Mutating a minibinder against a phosphotyrosine phosphatase domain

The target was a phosphotyrosine protein phosphatase I domain-containing protein, or possibly one domain of it: MKICVVCKHGVFRSPVLAYVLRKFGVNAFARGLSEKYAGMSPLKVDVIRESATKFGVDLSDYKVETLKKEDVASSDLILSFESSLKGEIIKRFPKAKGKTFTIGEILGENMEIPDLKGKSLEEFEEFIRNCFEIAKRIMSRI

Its site combined a hydrophobic patch with lysine-bearing loops, and the 71-residue binder met it mainly through its third helix. All structures and outcomes here reflect a computational model's view of the interface, not lab measurements.

The starting binder was: QRRFRNLTARQRRMLRRLRRMARRELGDPEEADEFVEELLRRHPDVLDYEDPEADFVFDQFMAAQQRKRAQ

Predicted starting complex, target first:
């Protein structure tokens, strides 16, 4: 099973969750829906590096990439952090319909996991901590 | 009004980029200059970043500052 994890920019939320899923043996990768920060190396940014290092999340080989048609075709499941992103993915890539879900939908909860833009280091750390629990719950449902 | 250190040509180009971005977001030139001065004080290495990392740090800092104003 191949899982594509998608957040808006591909900078933090999706690469972190994809990394944690891979640590649990899942074939997962991350994409952003926008091109705004394409090519970025997230570990160059202090808040991301410090939070990721604290939890052993290694993004050193990761660069931000924008979701492409090939990624949709090769994925069995596409996970989004927000209902609005799910809608945008399906609108842009009609073949993603039927395999694109929010994380809340997978977990059976009404849950949105918003962007961390402007948030503190502690909030970035809390997201990563939550990703370990979220990933375990995802694995029990798939 | 803030004095800057001896910047390389590359760093000066990035500083101009950040100032242009701030003027676009805030509109007022004095407010934009104050924002960039504070950004550089908090993140002095941003002038050495490539564009996507610098843009992310700028946007992160702008969002953080705007949250404080709204409180």

The first variant carried A64Y and R67Y in helix 3. Binder Ala64 had rested on target Gly118, while Arg67 hydrogen-bonded to that glycine's backbone, lay against target Lys119 and formed a salt bridge with target Glu123. Following these mutations, the complex showed impaired predicted binding. Tyr64 only grazed Gly118 and Tyr67 made no lasting contact, so the rings apparently could not replace the arginine's polar interactions.

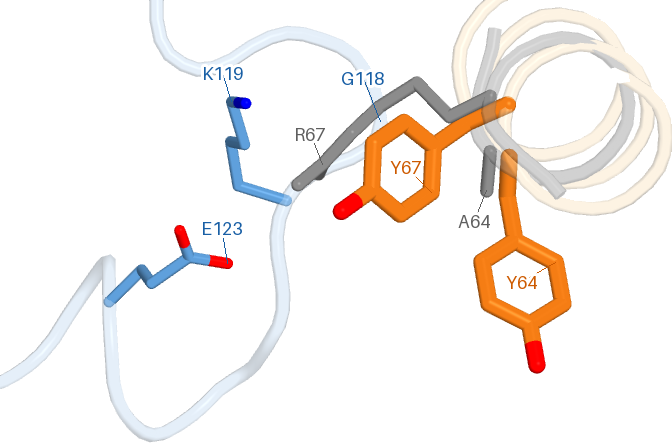
R67Y and A64Y near target Gly118, Lys119 and Glu123, with old side chains gray, new ones orange and target residues blue. Only one of the repeated predictions is pictured each time, with dashes for its possible hydrogen bonds; some don't hold up in repeat predictions, and the text doesn't count them.

Next came Y49L and F56Y. The binder's loop residue Tyr49 had hydrogen-bonded to the backbone of target Lys44, and Phe56 in helix 3 sat among target Val11, Tyr37, Met40, Val45 and Ile48. The model said the pair strengthened the interface, making this the best design so far and the base for further mutations. Tyr56 kept the same hydrophobic partners and Leu49 only brushed Lys44, so the contacts did not explain the gain.

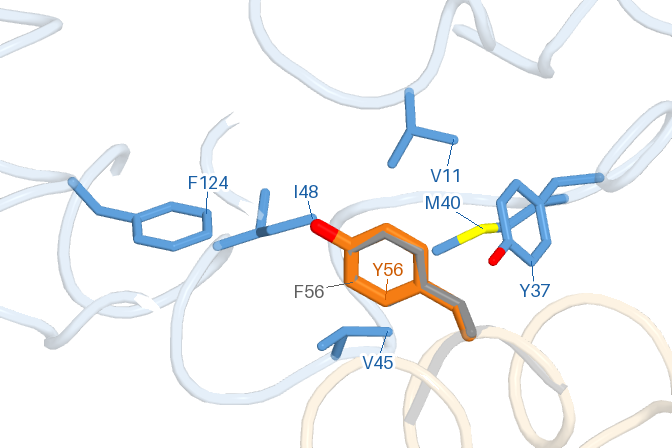
F56Y among target Val11, Tyr37, Met40, Val45 and Ile48.

D59V, A63E and R67K changed helix 3. Binder Asp59 had made a salt bridge to target Lys36 and a hydrogen bond to Tyr37, while Ala63 touched target Lys117 and Arg67 met target Gly118 and Lys119. Basically, the set pushed predicted binding downward. All three new residues contacted Lys117, but valine could make neither of the aspartate's polar links, a plausible cost.

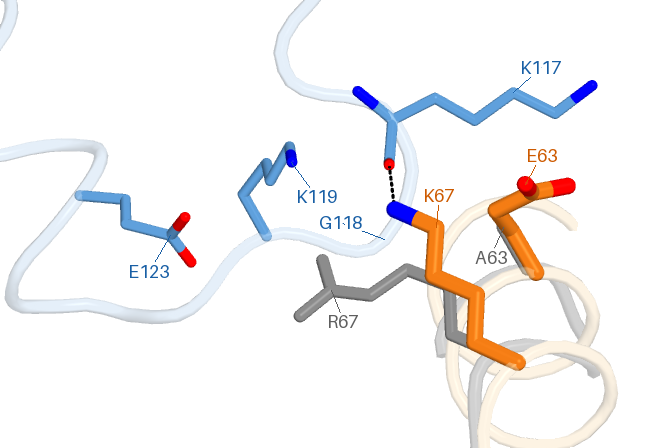
R67K and A63E beside target Lys117, Gly118 and Lys119.

Q60K, A63L and A64V replaced helix 3 residues facing target Lys117 and Gly118, where binder Gln60 hydrogen-bonded to the glycine's backbone. Afterward, the complex showed greatly impaired binding in the model. Lys60 and Val64 met target Lys119, and Leu63 had no stable partner. Losing the hydrogen bond while adding positive charge beside lysines may have been responsible.

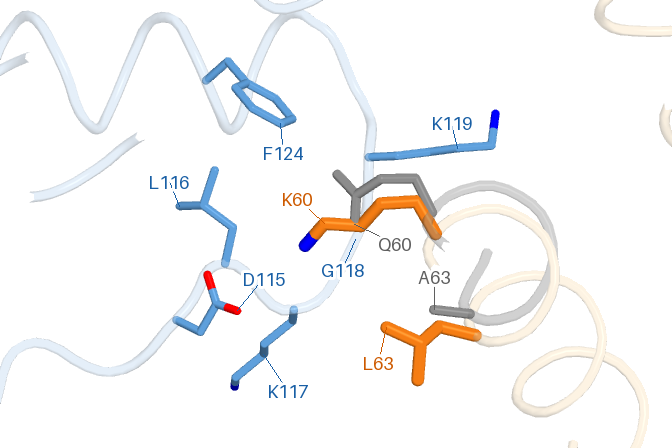
Q60K and A63L near target Lys117, Gly118 and Lys119.

D45L and E50A removed two acids from the binder's loop, where Asp45 sat near the like-charged target Asp46 and Glu50 skimmed target Lys44. The model left the interface about as strong, and the pair was not kept. Neither replacement held a contact, suggesting these positions were peripheral.

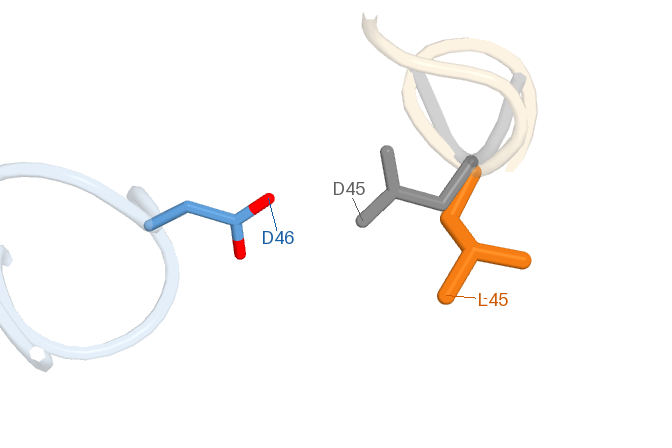
D45L beside target Asp46.

E53A, D55Y and Y56K came together in helix 3. Binder Glu53 had touched target Met40 and Lys44 and hydrogen-bonded to the Ser41 backbone, Asp55 leaned on target Tyr37, and Tyr56 covered the hydrophobic patch. These pushed expected binding sharply downward, and the binder could not be placed reliably. A charged lysine on that greasy surface was a likely problem, though it was not tested alone.

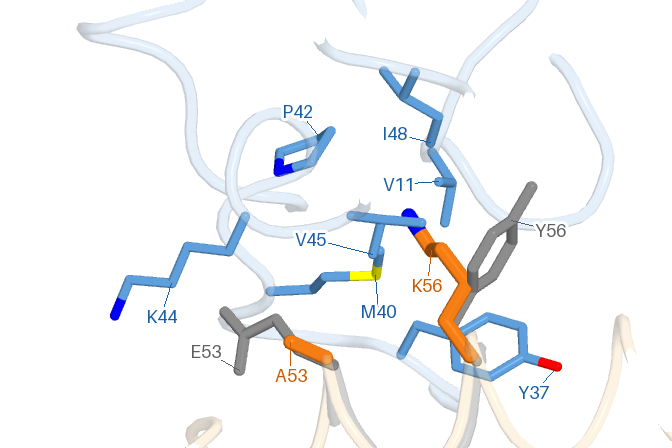
Y56K and E53A, laid onto the earlier design's pose, near target Tyr37, Met40 and Lys44.

Another variant paired D55Y with Y56I, again altering the contacts with target Tyr37 and the patch. Predicted binding was severely impaired, with no trustworthy placement. Isoleucine is hydrophobic but may lack the ring's reach and flat face. However, both this variant and the previous one contained D55Y, which could also have been responsible.

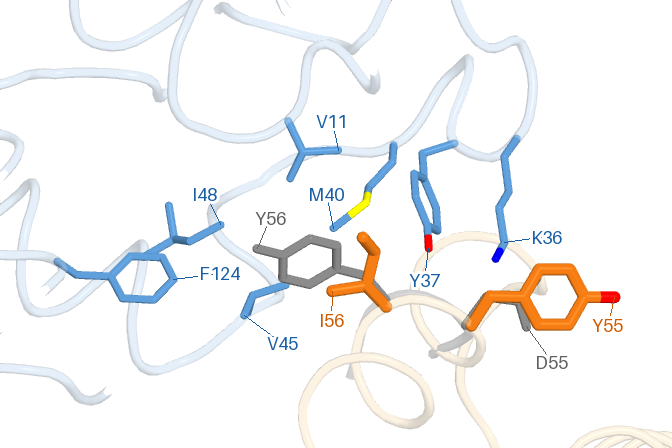
Y56I and D55Y near target Tyr37, Met40 and Ile48.

E38A changed a helix 2 residue with no regular target contact, and A64L enlarged the alanine resting on target Gly118. The model rated the interface about the same, so neither was carried forward. Ala38 stayed uninvolved and Leu64 scarcely reached Gly118, so the extra bulk seemed merely tolerated.

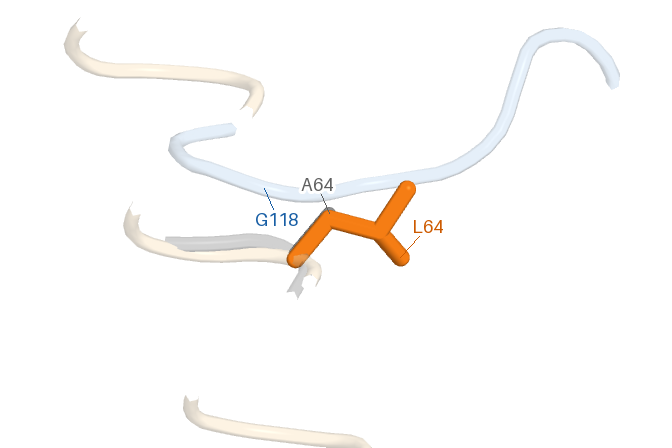
A64L beside target Gly118.

D59Q and A64D altered the binder's links to target Lys36, Tyr37 and Gly118. Together they pushed computed binding down. Gln59 lost both polar links, Asp64 only grazed target Gly118 and Lys119, and neighboring contacts rearranged. The missing links offered the simplest explanation.

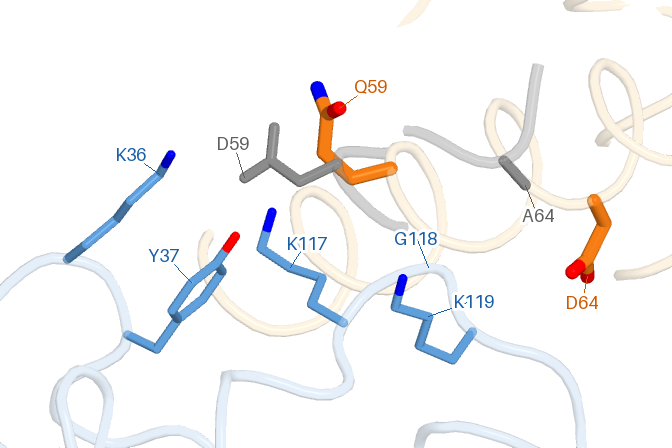
D59Q and A64D with target Lys36, Tyr37, Gly118 and Lys119.

P52Y, A63T and R67D spanned helix 3. Binder Pro52 had nestled against target Tyr37 and Met40, while Ala63 and Arg67 met the target loop from Lys117 to Lys119. The modelled complex showed much poorer binding. Tyr52 traded Tyr37 for target Gly39, Thr63 shifted to target Gly118, and Asp67 hardly touched Lys119 despite its opposite charge. Proline suits the start of a helix, so losing it may have compounded the loss of the arginine's reach.

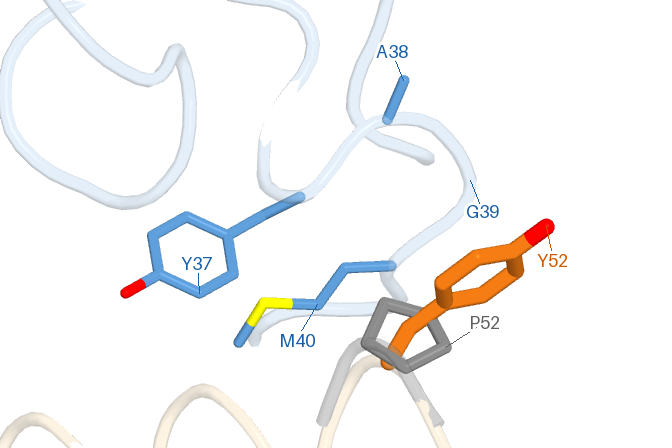
P52Y beside target Tyr37, Gly39 and Met40.

P52M, D59E and R67A replaced the same proline and arginine, plus the aspartate bound to target Lys36 and Tyr37. The model said they greatly weakened the interface. Met52 spread along target Tyr37 through Met40, and Glu59 kept both polar links and added a salt bridge to target Lys117, but Ala67 lost contact. Removing the proline or arginine presumably outweighed the additions.

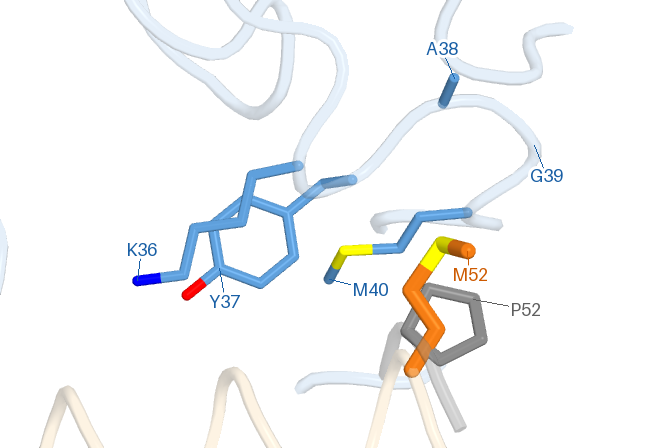
P52M along target Tyr37, Ala38, Gly39 and Met40.

D59I and A64Q revisited the partners of target Lys36, Tyr37 and Gly118. This moved predicted binding downward. Gln64 gained a hydrogen bond to the backbone of target Lys119, but Ile59 simply lay against target Lys117, again suggesting that nonpolar contact was a poor substitute there.

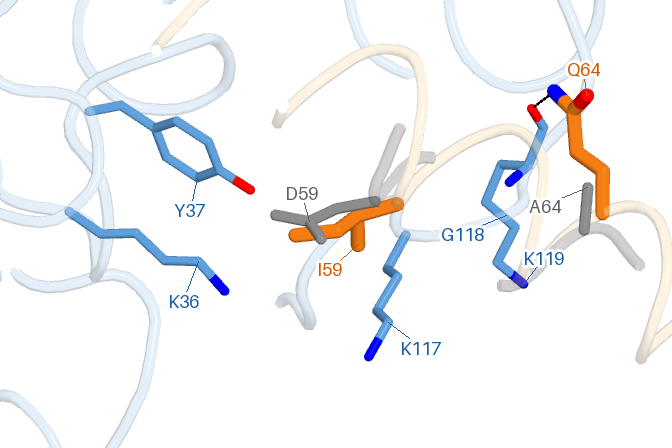
D59I and A64Q with target Lys36, Tyr37, Lys117 and Lys119.

D45E lengthened the acid near target Asp46, and D59N neutralized the one bound to target Lys36 and Tyr37. The complex showed essentially unchanged predicted binding, and the best design so far stood. Glu45 remained near Asp46, while Asn59 lost the salt bridge but kept the Tyr37 hydrogen bond, hinting that this bond mattered more than the charge.

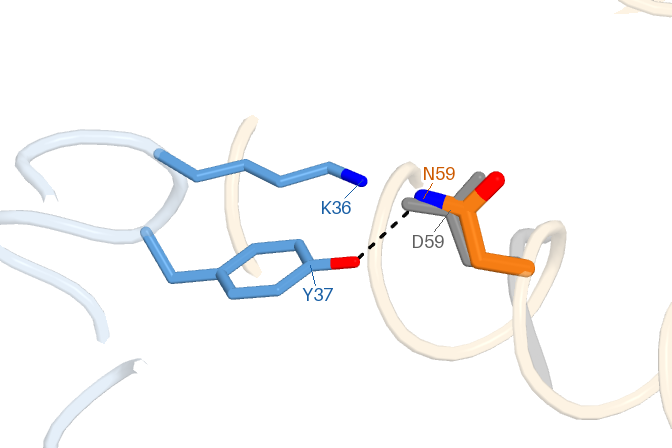
D59N beside target Lys36 and Tyr37.

Q60H, A63G and A64L changed the trio facing target Lys117 and Gly118. According to the model, they strengthened the interface, and this became the best design so far. His60 preserved the Gly118 backbone hydrogen bond and reached target Val47 and Phe124. Leu64 settled against target Gly118 and Lys119, which binder Arg67 released, and Gly63 made little contact. A ring combining hydrogen bonding with hydrophobic packing plausibly helped, but no variant isolated it.

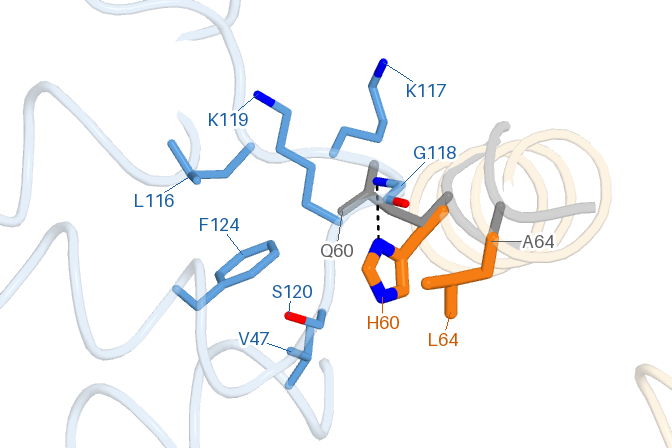
Q60H and A64L with target Val47, Gly118, Lys119 and Phe124.

P29A, H43R and D45G followed on that background. Binder Pro29 in helix 2 had no target partner, while loop residues His43 and Asp45 lay near target Asp46. Basically, predicted binding went nowhere, and the set was dropped. Arg43 only brushed Asp46, and Ala29 and Gly45 held no contact, consistent with minor roles.

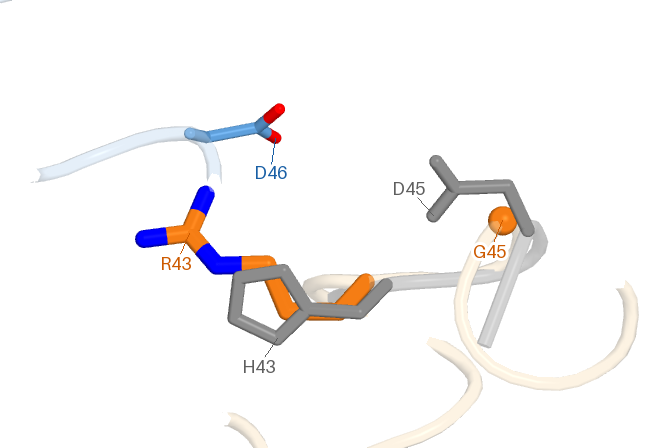
H43R and D45G near target Asp46.

M21I and P29A changed noncontacting residues in helices 1 and 2, alongside D59E at the aspartate touching target Lys36, Tyr37 and Lys117. Computed binding stayed about level, so these were not kept. Glu59 retained those contacts and added a Lys117 salt bridge, which apparently brought little benefit.

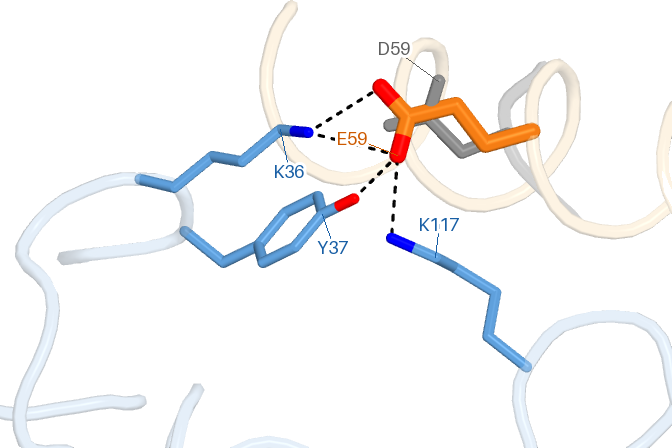
D59E with target Lys36, Tyr37 and Lys117.

The best design overall carried Y49L, F56Y, Q60H, A63G and A64L, and was predicted to bind far better than the start: QRRFRNLTARQRRMLRRLRRMARRELGDPEEADEFVEELLRRHPDVLDLEDPEADYVFDHFMGLQQRKRAQ

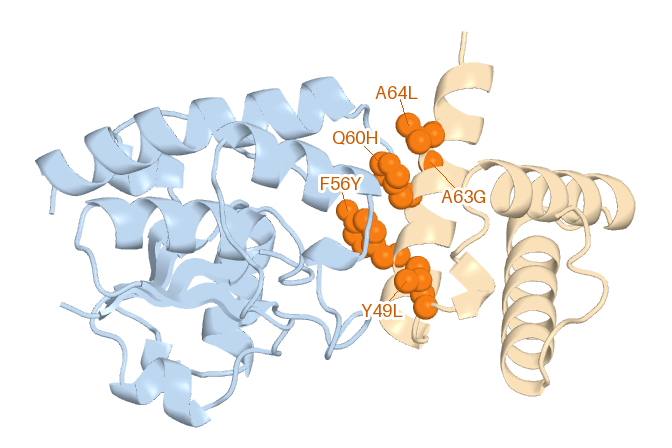
The final complex, with the target pale blue, the binder pale orange and side chains differing from the start as orange spheres.

For this target, the predictions favored an interface carried by binder helix 3: an aromatic ring at 56 on the hydrophobic patch, flanked by Pro52, Glu53, Asp55 and Val57. Position 59 suited a side chain that hydrogen-bonded to target Tyr37, whether Asp, Glu or Asn. Histidine at 60, together with Gly63 and Leu64, suited the region around target Gly118, while binder Arg67 reached target Glu123.

The predictions disfavored variants with lysine at 56 or 60, tyrosine at 55, isoleucine at 56, Val, Ile or Gln at 59, or replacements for Pro52 or Arg67, although each was tested only in combination. Mutations in the first two helices or near target Asp46 made little predicted difference.